The target is a bacterial protein containing a polymerase nucleotidyl transferase domain. The site considered here is a mostly helical patch of its surface, with contributions from strands and a loop.

Target sequence: MKAIRRATQKEIKDLSEQIAREFHPTKIILFGSYAHGKPSWDSDVDLLIVMPFKGRPNRQAVEIRSRIDTPVALDLLVRTPQQVSQRLAMGDTFMCDILERGEVVYEAHN

The binder is a nanobody (VHH) of 113 residues, which starts as: QVQLQESGGGLVQAGGSLRLSCAASGNISSIKLMGWYRQAPGKEREFVAAILEDGTAFYADSVKGRFTISRDNAKNTVYLQMNSLKPEDTAVYYCASGSYGYWGQGTQVTVSS

Computed backbone of the complex, before any changes:
């Protein structure tokens, strides 16, 4: 049995770059315990991926998950920019907290 | 303890422009998300726009393309440029920061037809 351990900063950066190469997101934001807490050995790396896409967010997340190769325990939240705006318009404190306390780990340049 | 002070409201004719400002002061640590909400008489407060410290902006559908949010991090100030104003934009505009735990007192914007 392999030892289970925390993801490193390098692993999170490499993962974000891998996602960026394949899916061309606008922005990737690290949130949860890895961004502002103390992750445990069994904590997921929580990423918000802001990108254009059509269809259901959970299907887009599954597609991204299926194409990346990582030992990192990963929880993906995938949203279009319009969907982020809609959650803010609803007063979604979870989305607000991600944006307020999260760490941008990838940003596209225009 | 954070204070938010809005300014720049007023009376303007339809099709006109206004620029709102929101200055943050007090025990501000790095405030990453700031935004604007508005409340018209008899309506619930609604989201207008928000901006992250890196300049990434989010807009309500009703204002996209007409309003621009921006910020000056050195001054801890956020701006809302409002163009092509319509009577339905008439409202009290509130600045908010943090996870919306800090609010300003509001500034009135009135758009006459």
């Amino acid at each position: 049995m392999k030892a289970i351990r925390r993801a490193t900063q390098k692993e999170i950066k490499d993962l974000s770059e891998q996602i960026a190469r394949e899916f061309h997101p606008t922005k990737i934001i690290l949130f949860g315990s890895y961004a502002h807490g103390k992750p445990s050995w069994d904590s997921d790396v929580d990423l918000l991926i802001v990108m254009p896409f059509k269809g259901r967010p959970n299907r887009q997340a599954v597609e991204i998950r299926s194409r990346i190769d990582t030992p990192v325990a990963l929880d993906l939240l995938v949203r279009t920019p319009q969907q982020v705006s809609q959650r803010l318009a609803m007063g979604d404190t979870f989305m607000c907290d991600i944006l307020e306390r999260g760490e941008v780990v990838y940003e596209a340049h225009n | 303890q954070v204070q938010l002070q809005e300014s720049g409201g007023g009376l303007v004719q339809a099709g006109g422009s206004l620029r709102l400002s929101c200055a943050a002061s007090g025990n501000i640590s790095s405030i990453k998300l700031m935004g604007w909400y508005r409340q018209a008489p008899g309506k619930e407060r609604e989201f207008v726009a928000a901006i992250l410290e890196d300049g990434t902006a989010f807009y309500a559908d009703s204002v996209k393309g007409r309003f621009t949010i921006s910020r000056d991090n050195a001054k801890n100030t956020v701006y809302l440029q409002m163009n092509s104003l319509k009577p339905e934009d008439t409202a009290v505009y509130y600045c908010a920061s943090g996870s919306y735990g800090y609010w300003g007192q509001g500034t009135q914007v009135t758009v006459s037809s």

On the target, the helices supply P81, Q82, V84, S85, Q86, L88, A89, C96, L99 and E100, the strands K27 and E107, and the loop G102. Numbering runs sequentially along each chain and follows no antibody scheme. All structures here are predicted, and each verdict on binding is computed from them rather than measured. Every mutant is made from, and compared with, the best design so far, called the template. The first template is the starting nanobody, which has no reliable placement on the target.

The first mutant carries F58L, in CDR2, and is predicted to weaken binding. An aromatic ring gives way to a smaller, branched hydrophobic side chain. Neither version docks convincingly, so contacts cannot explain the difference. F58 stays.

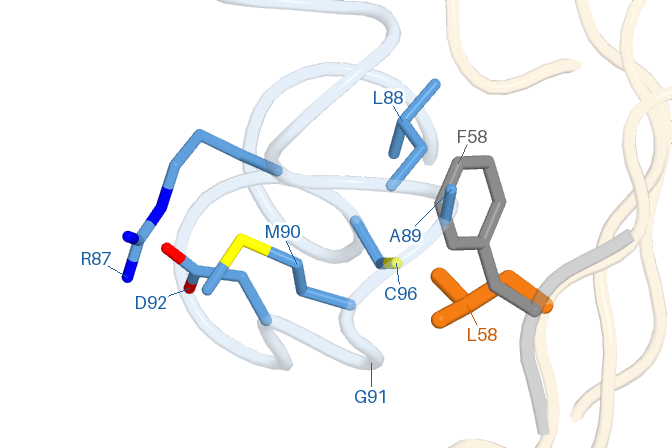
F58L near target residues L88, A89, M90 and C96, with the old binder laid onto the new pose, the old side chain in gray, the new one in orange and target residues in blue. Each close-up shows one of several predicted models, with close polar atoms joined by dashes; the text follows the consensus of the predictions, so the two can differ.

D54S, also in CDR2, is predicted to weaken binding. Serine keeps the position small and polar but removes its negative charge. Without a trustworthy pose we cannot say what that charge does here, and the template keeps D54.

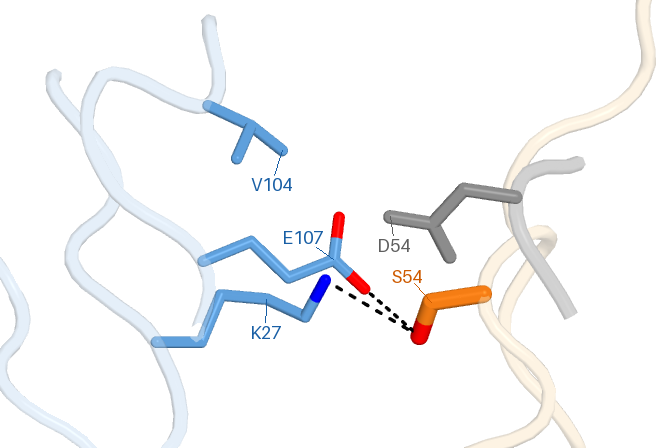
D54S, shown with target residues K27, V104 and E107.

In CDR1, the mutation L33N lowers predicted binding. It replaces a hydrophobic side chain with a polar amide of similar size. The nanobody's placement remains uncertain, so no particular contact can be blamed, and leucine is retained.

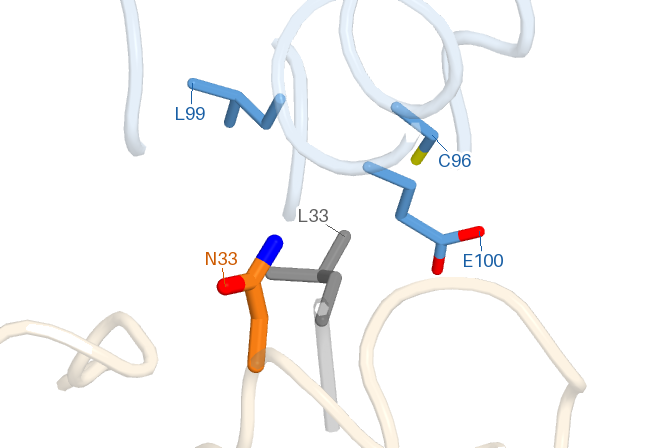
L33N beside C96, L99 and E100 of the target.

The next mutant combines K32H and L33K in CDR1, A50H in CDR2 and Y100I in CDR3, and the prediction is weaker binding. Charge and shape change across all three loops without producing a credible complex. The effects cannot be separated, and none of these mutations is kept.

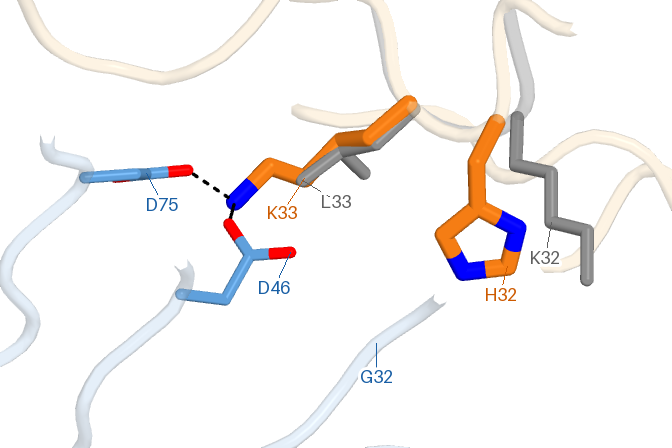
K32H and L33K with target residues G32, D46 and D75, the old binder overlaid on the new pose.

Y59P, in CDR2, is predicted to strengthen binding greatly. The nanobody now has a well-defined pose, in which the backbone of P59 hydrogen bonds to target S85. Next door, binder F58 lies against target V84, S85, L88 and L99. Binder L33 and L52 also meet target L99, and binder D54 forms a salt bridge with target K27.

Notice that the contact at position 59 is made by the main chain. Proline's ring restricts backbone rotation, so one plausible inference is that, in this sequence, it helps hold the segment in a shape that suits the target helix. This mutant becomes the template.

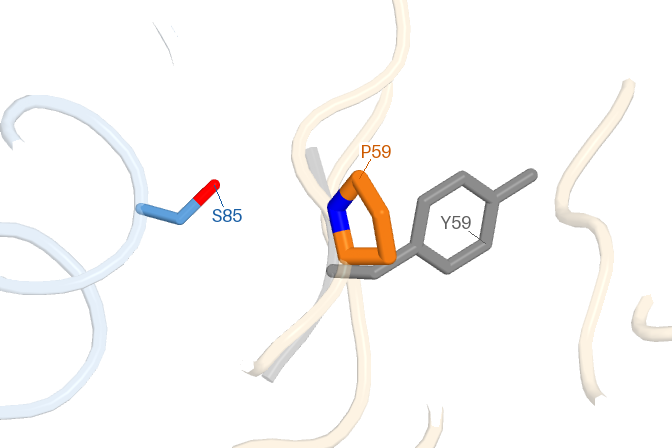
Y59P and target residue S85.

Together, L52I, D54L and F58Y in CDR2 and S99G in CDR3 are predicted to weaken binding sharply. In the template, L52 rests against target K27 and L99, D54 pairs with target K27, F58 covers the patch around target L88, and S99 touches target E100. The mutant has no dependable pose.

Leucine at position 54 removes a negative charge close to target E107, which could be a relief, but it also gives up the salt bridge. That loss is a reasonable suspect, although four simultaneous mutations do not let us single one out. The template is unchanged.

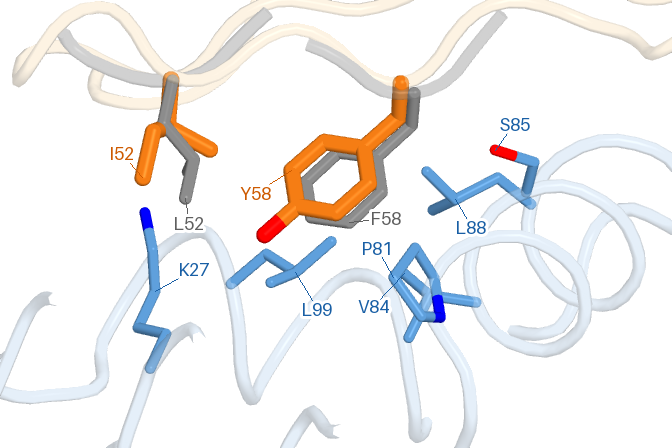
F58Y and L52I among target residues K27, V84, S85, L88 and L99.

With L33R, predicted binding is much weaker. The template's L33 sits against target L99 and makes a backbone hydrogen bond to target E100. Arginine still reaches L99, adds contact with target C96 and forms a salt bridge with E100, but the backbone hydrogen bond disappears. A new salt bridge is therefore no guarantee of improvement. The long, charged side chain may fit this largely nonpolar spot poorly and displace the main chain. L33 remains.

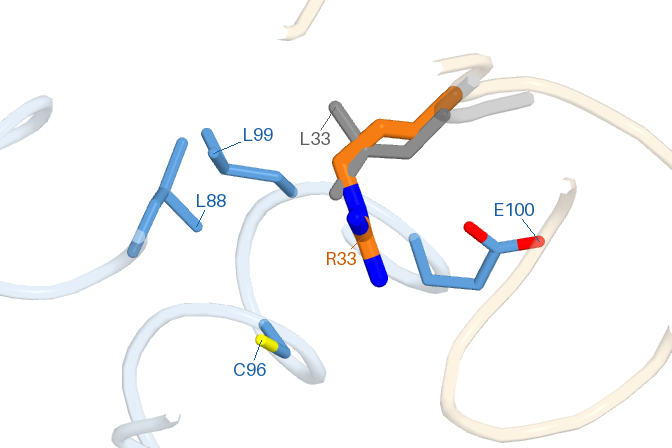
L33R with L88, C96, L99 and E100 of the target.

P59S is predicted to weaken binding by a wide margin. The defined pose is lost, and with it any evidence of the backbone hydrogen bond to target S85. Serine has the main-chain atoms needed for that bond, but it is much more flexible than proline, which fits the idea that local backbone shape matters. The template keeps P59.

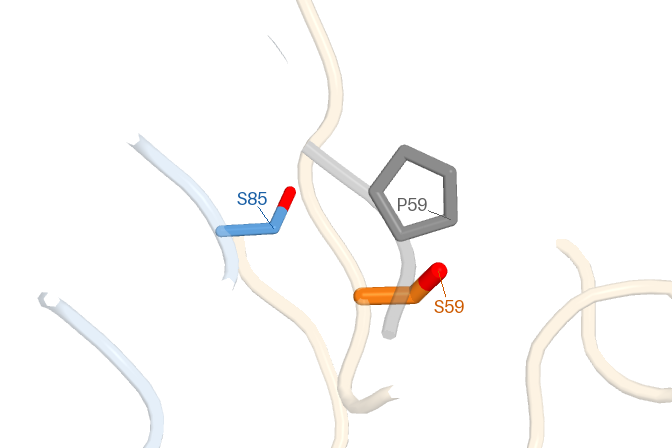
P59S next to target S85.

A mutant with E53T and F58Y in CDR2 and S99A and G101S in CDR3 is predicted to strengthen binding. Binder positions 53 and 101 make no persistent contact with the target before or after. Y58 keeps an aromatic ring against target V84, S85 and L88, though it no longer meets L99, and binder A99 touches target E100 as serine did. Elsewhere, framework residue D61 stops packing against target Q82.

These contacts do not explain the gain, and no single mutation can take the credit. We do learn that tyrosine at position 58 is compatible with the interface. All four mutations pass into the new template.

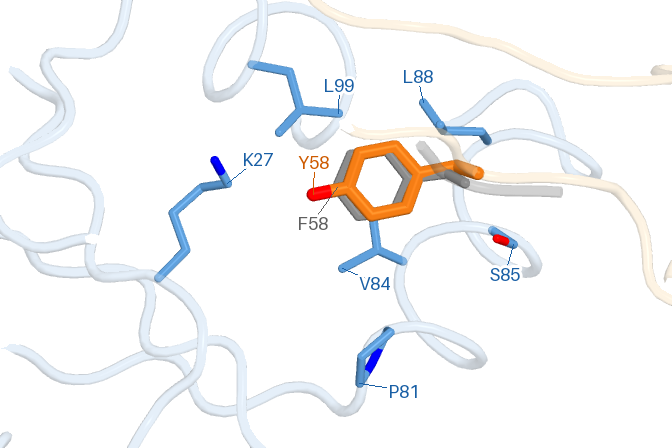
F58Y with target residues K27, P81, V84, S85, L88 and L99.

L52Y, in CDR2, brings a large drop in predicted binding. In this template the leucine contacts target L99. Tyrosine keeps that contact, extends to target K27 and V104, and hydrogen bonds to the backbone of L99. The added contacts do not account for the result. Perhaps the larger ring crowds the region where K27 meets binder D54, or its hydroxyl is costly to take out of water. Leucine is kept.

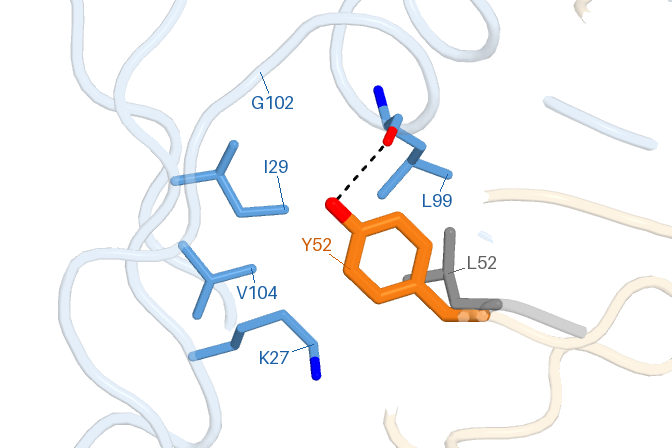
L52Y surrounded by target K27, I29, L99, G102 and V104.

S30K, in CDR1, leaves predicted binding about the same. Serine only grazes target E100, and lysine does no more. Opposite charges might suggest a salt bridge, but none appears, probably because this position lies at the rim of the interface, where a side chain can stay in solvent. The mutation is not adopted.

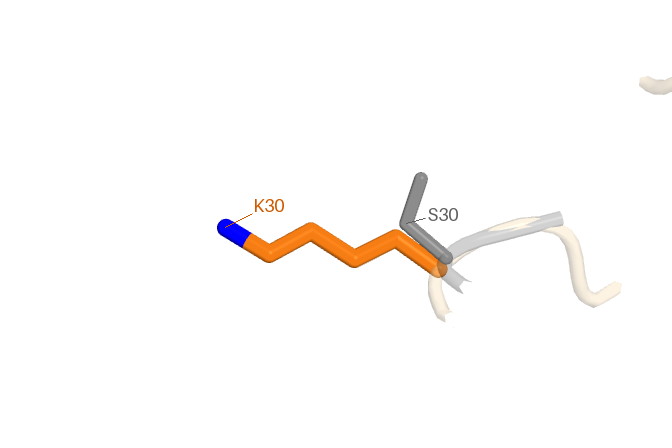
S30K, with no target residue near enough to be drawn.

Combining S30G in CDR1, T53G and P59Y in CDR2, and G98I in CDR3 makes little difference to predicted binding. Binder position 30 still brushes target E100, and position 53 still has no lasting partner. I98 settles against target C96, whereas glycine only skimmed E100. Binder L33 and A99 also gain contact with C96, binder Y100 shifts from C96 to E100, and binder D61 loses its hydrogen bond to target Q86.

The restored Y59 keeps the backbone hydrogen bond to target S85, so proline is not essential for that bond in this background. Gains and losses may be cancelling, and the template stays as it is.

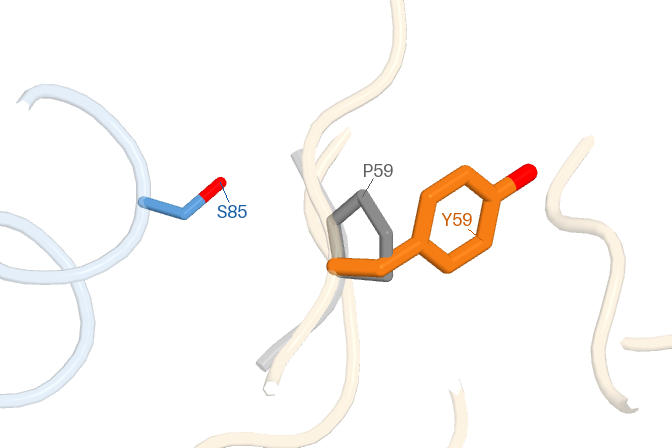
P59Y alongside S85 of the target.

G98I on its own is predicted to strengthen binding. The faint contact of glycine with target E100 is replaced by a faint contact of isoleucine with target C96, and binder Y100 again moves from C96 to E100. So light a touch seems unlikely to explain the gain alone. Isoleucine is branched near the backbone and far less flexible than glycine, so it may work by shaping CDR3 and repositioning Y100. The template now includes I98.

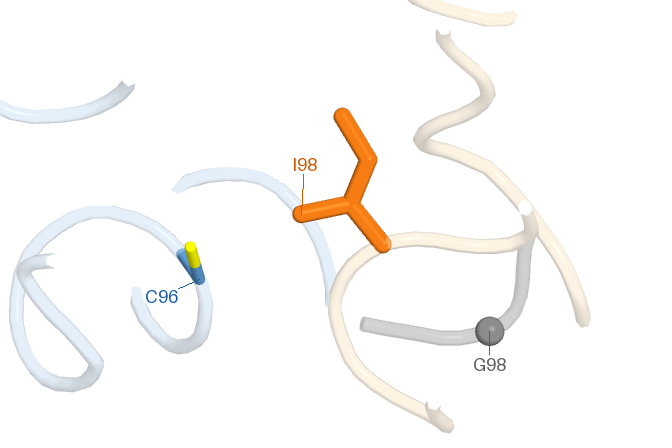
G98I and target C96, with the old binder superimposed on the new pose.

For L33F, the prediction is a steep loss of binding strength. Phenylalanine preserves both the contact with target L99 and the backbone hydrogen bond to target E100, and adds packing against target L88, C96 and E100. Nothing in these contacts explains the loss directly. Since asparagine, arginine and phenylalanine each fare worse than leucine, we can infer that the position prefers a hydrophobic side chain of moderate size. L33 is retained.

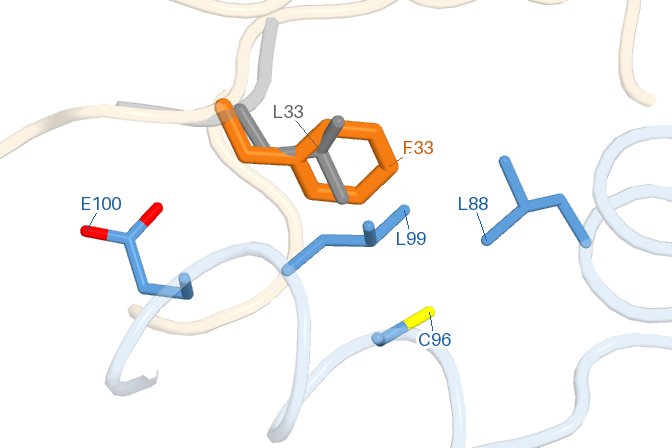
L33F among target residues L88, C96, L99 and E100.

K32N, in CDR1, is predicted to leave binding essentially unchanged. Lysine lies against target E100, bonds to it through its own main chain, and hydrogen bonds to the backbone of target G102. Asparagine keeps those E100 contacts and trades the G102 bond for hydrogen bonds to the backbone of target L99 and E100. Binder L33 and I98 also settle against target C96, and binder Y58 against target L99. One polar arrangement apparently substitutes for another, and the template keeps K32.

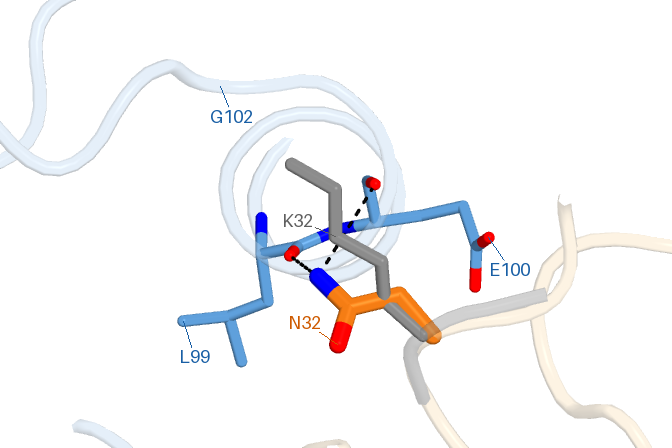
K32N with L99, E100 and G102 of the target.

Y58N, in CDR2, is predicted to weaken binding severely. The tyrosine ring covers target V84, S85 and L88, whereas with asparagine the nanobody can no longer be placed reliably. A small polar amide presumably cannot replace a broad ring on this mostly nonpolar helical surface. The earlier result for F58L also points toward an aromatic side chain. Y58 stays.

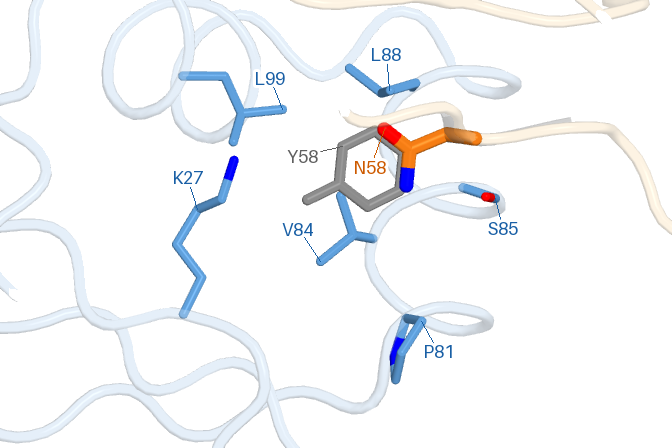
Y58N shown with target K27, P81, V84, S85, L88 and L99.

The best design overall is the template produced by the single G98I mutation. It carries E53T, F58Y, Y59P, G98I, S99A and G101S, has a confidently modelled interface, and is predicted to bind far more strongly than the starting nanobody.

Its sequence is: QVQLQESGGGLVQAGGSLRLSCAASGNISSIKLMGWYRQAPGKEREFVAAILTDGTAYPADSVKGRFTISRDNAKNTVYLQMNSLKPEDTAVYYCASIAYSYWGQGTQVTVSS

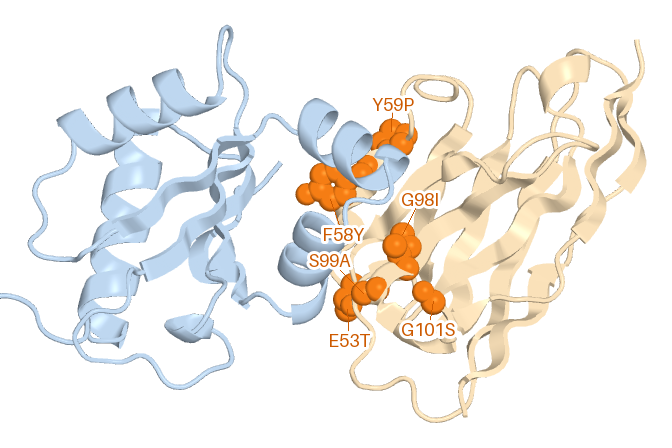
The whole final complex, with the target in pale blue, the binder in pale orange and the side chains that differ from the start as orange spheres.

What, then, does this target want from a binder? The predictions favor well-fitted hydrophobic cover for its helices. An aromatic ring at binder position 58 lies over target V84, S85 and L88, framework F47 meets target L88 and A89, and leucines at binder positions 33 and 52 rest on target L99.

Polar contacts complete the modelled interface. Binder D54 and T56 engage target K27, and binder D61 hydrogen bonds to target Q82 and Q86, although F47, T56 and D61 are never varied. The binder's main chain bonds to target E100 at positions 32 and 33, and to target S85 at position 59. Lysine and asparagine serve about equally at 32. Proline at 59 and isoleucine at 98 are favored, possibly for the backbone shapes they encourage, with binder A99 and Y100 lying against target E100.

The predictions argue against a polar, charged or aromatic replacement for L33, tyrosine at 52, loss of the acid at 54, a smaller nonaromatic residue at 58, and serine at 59. Around target L99 in particular, they favor leucine over larger side chains that reach more of the surface.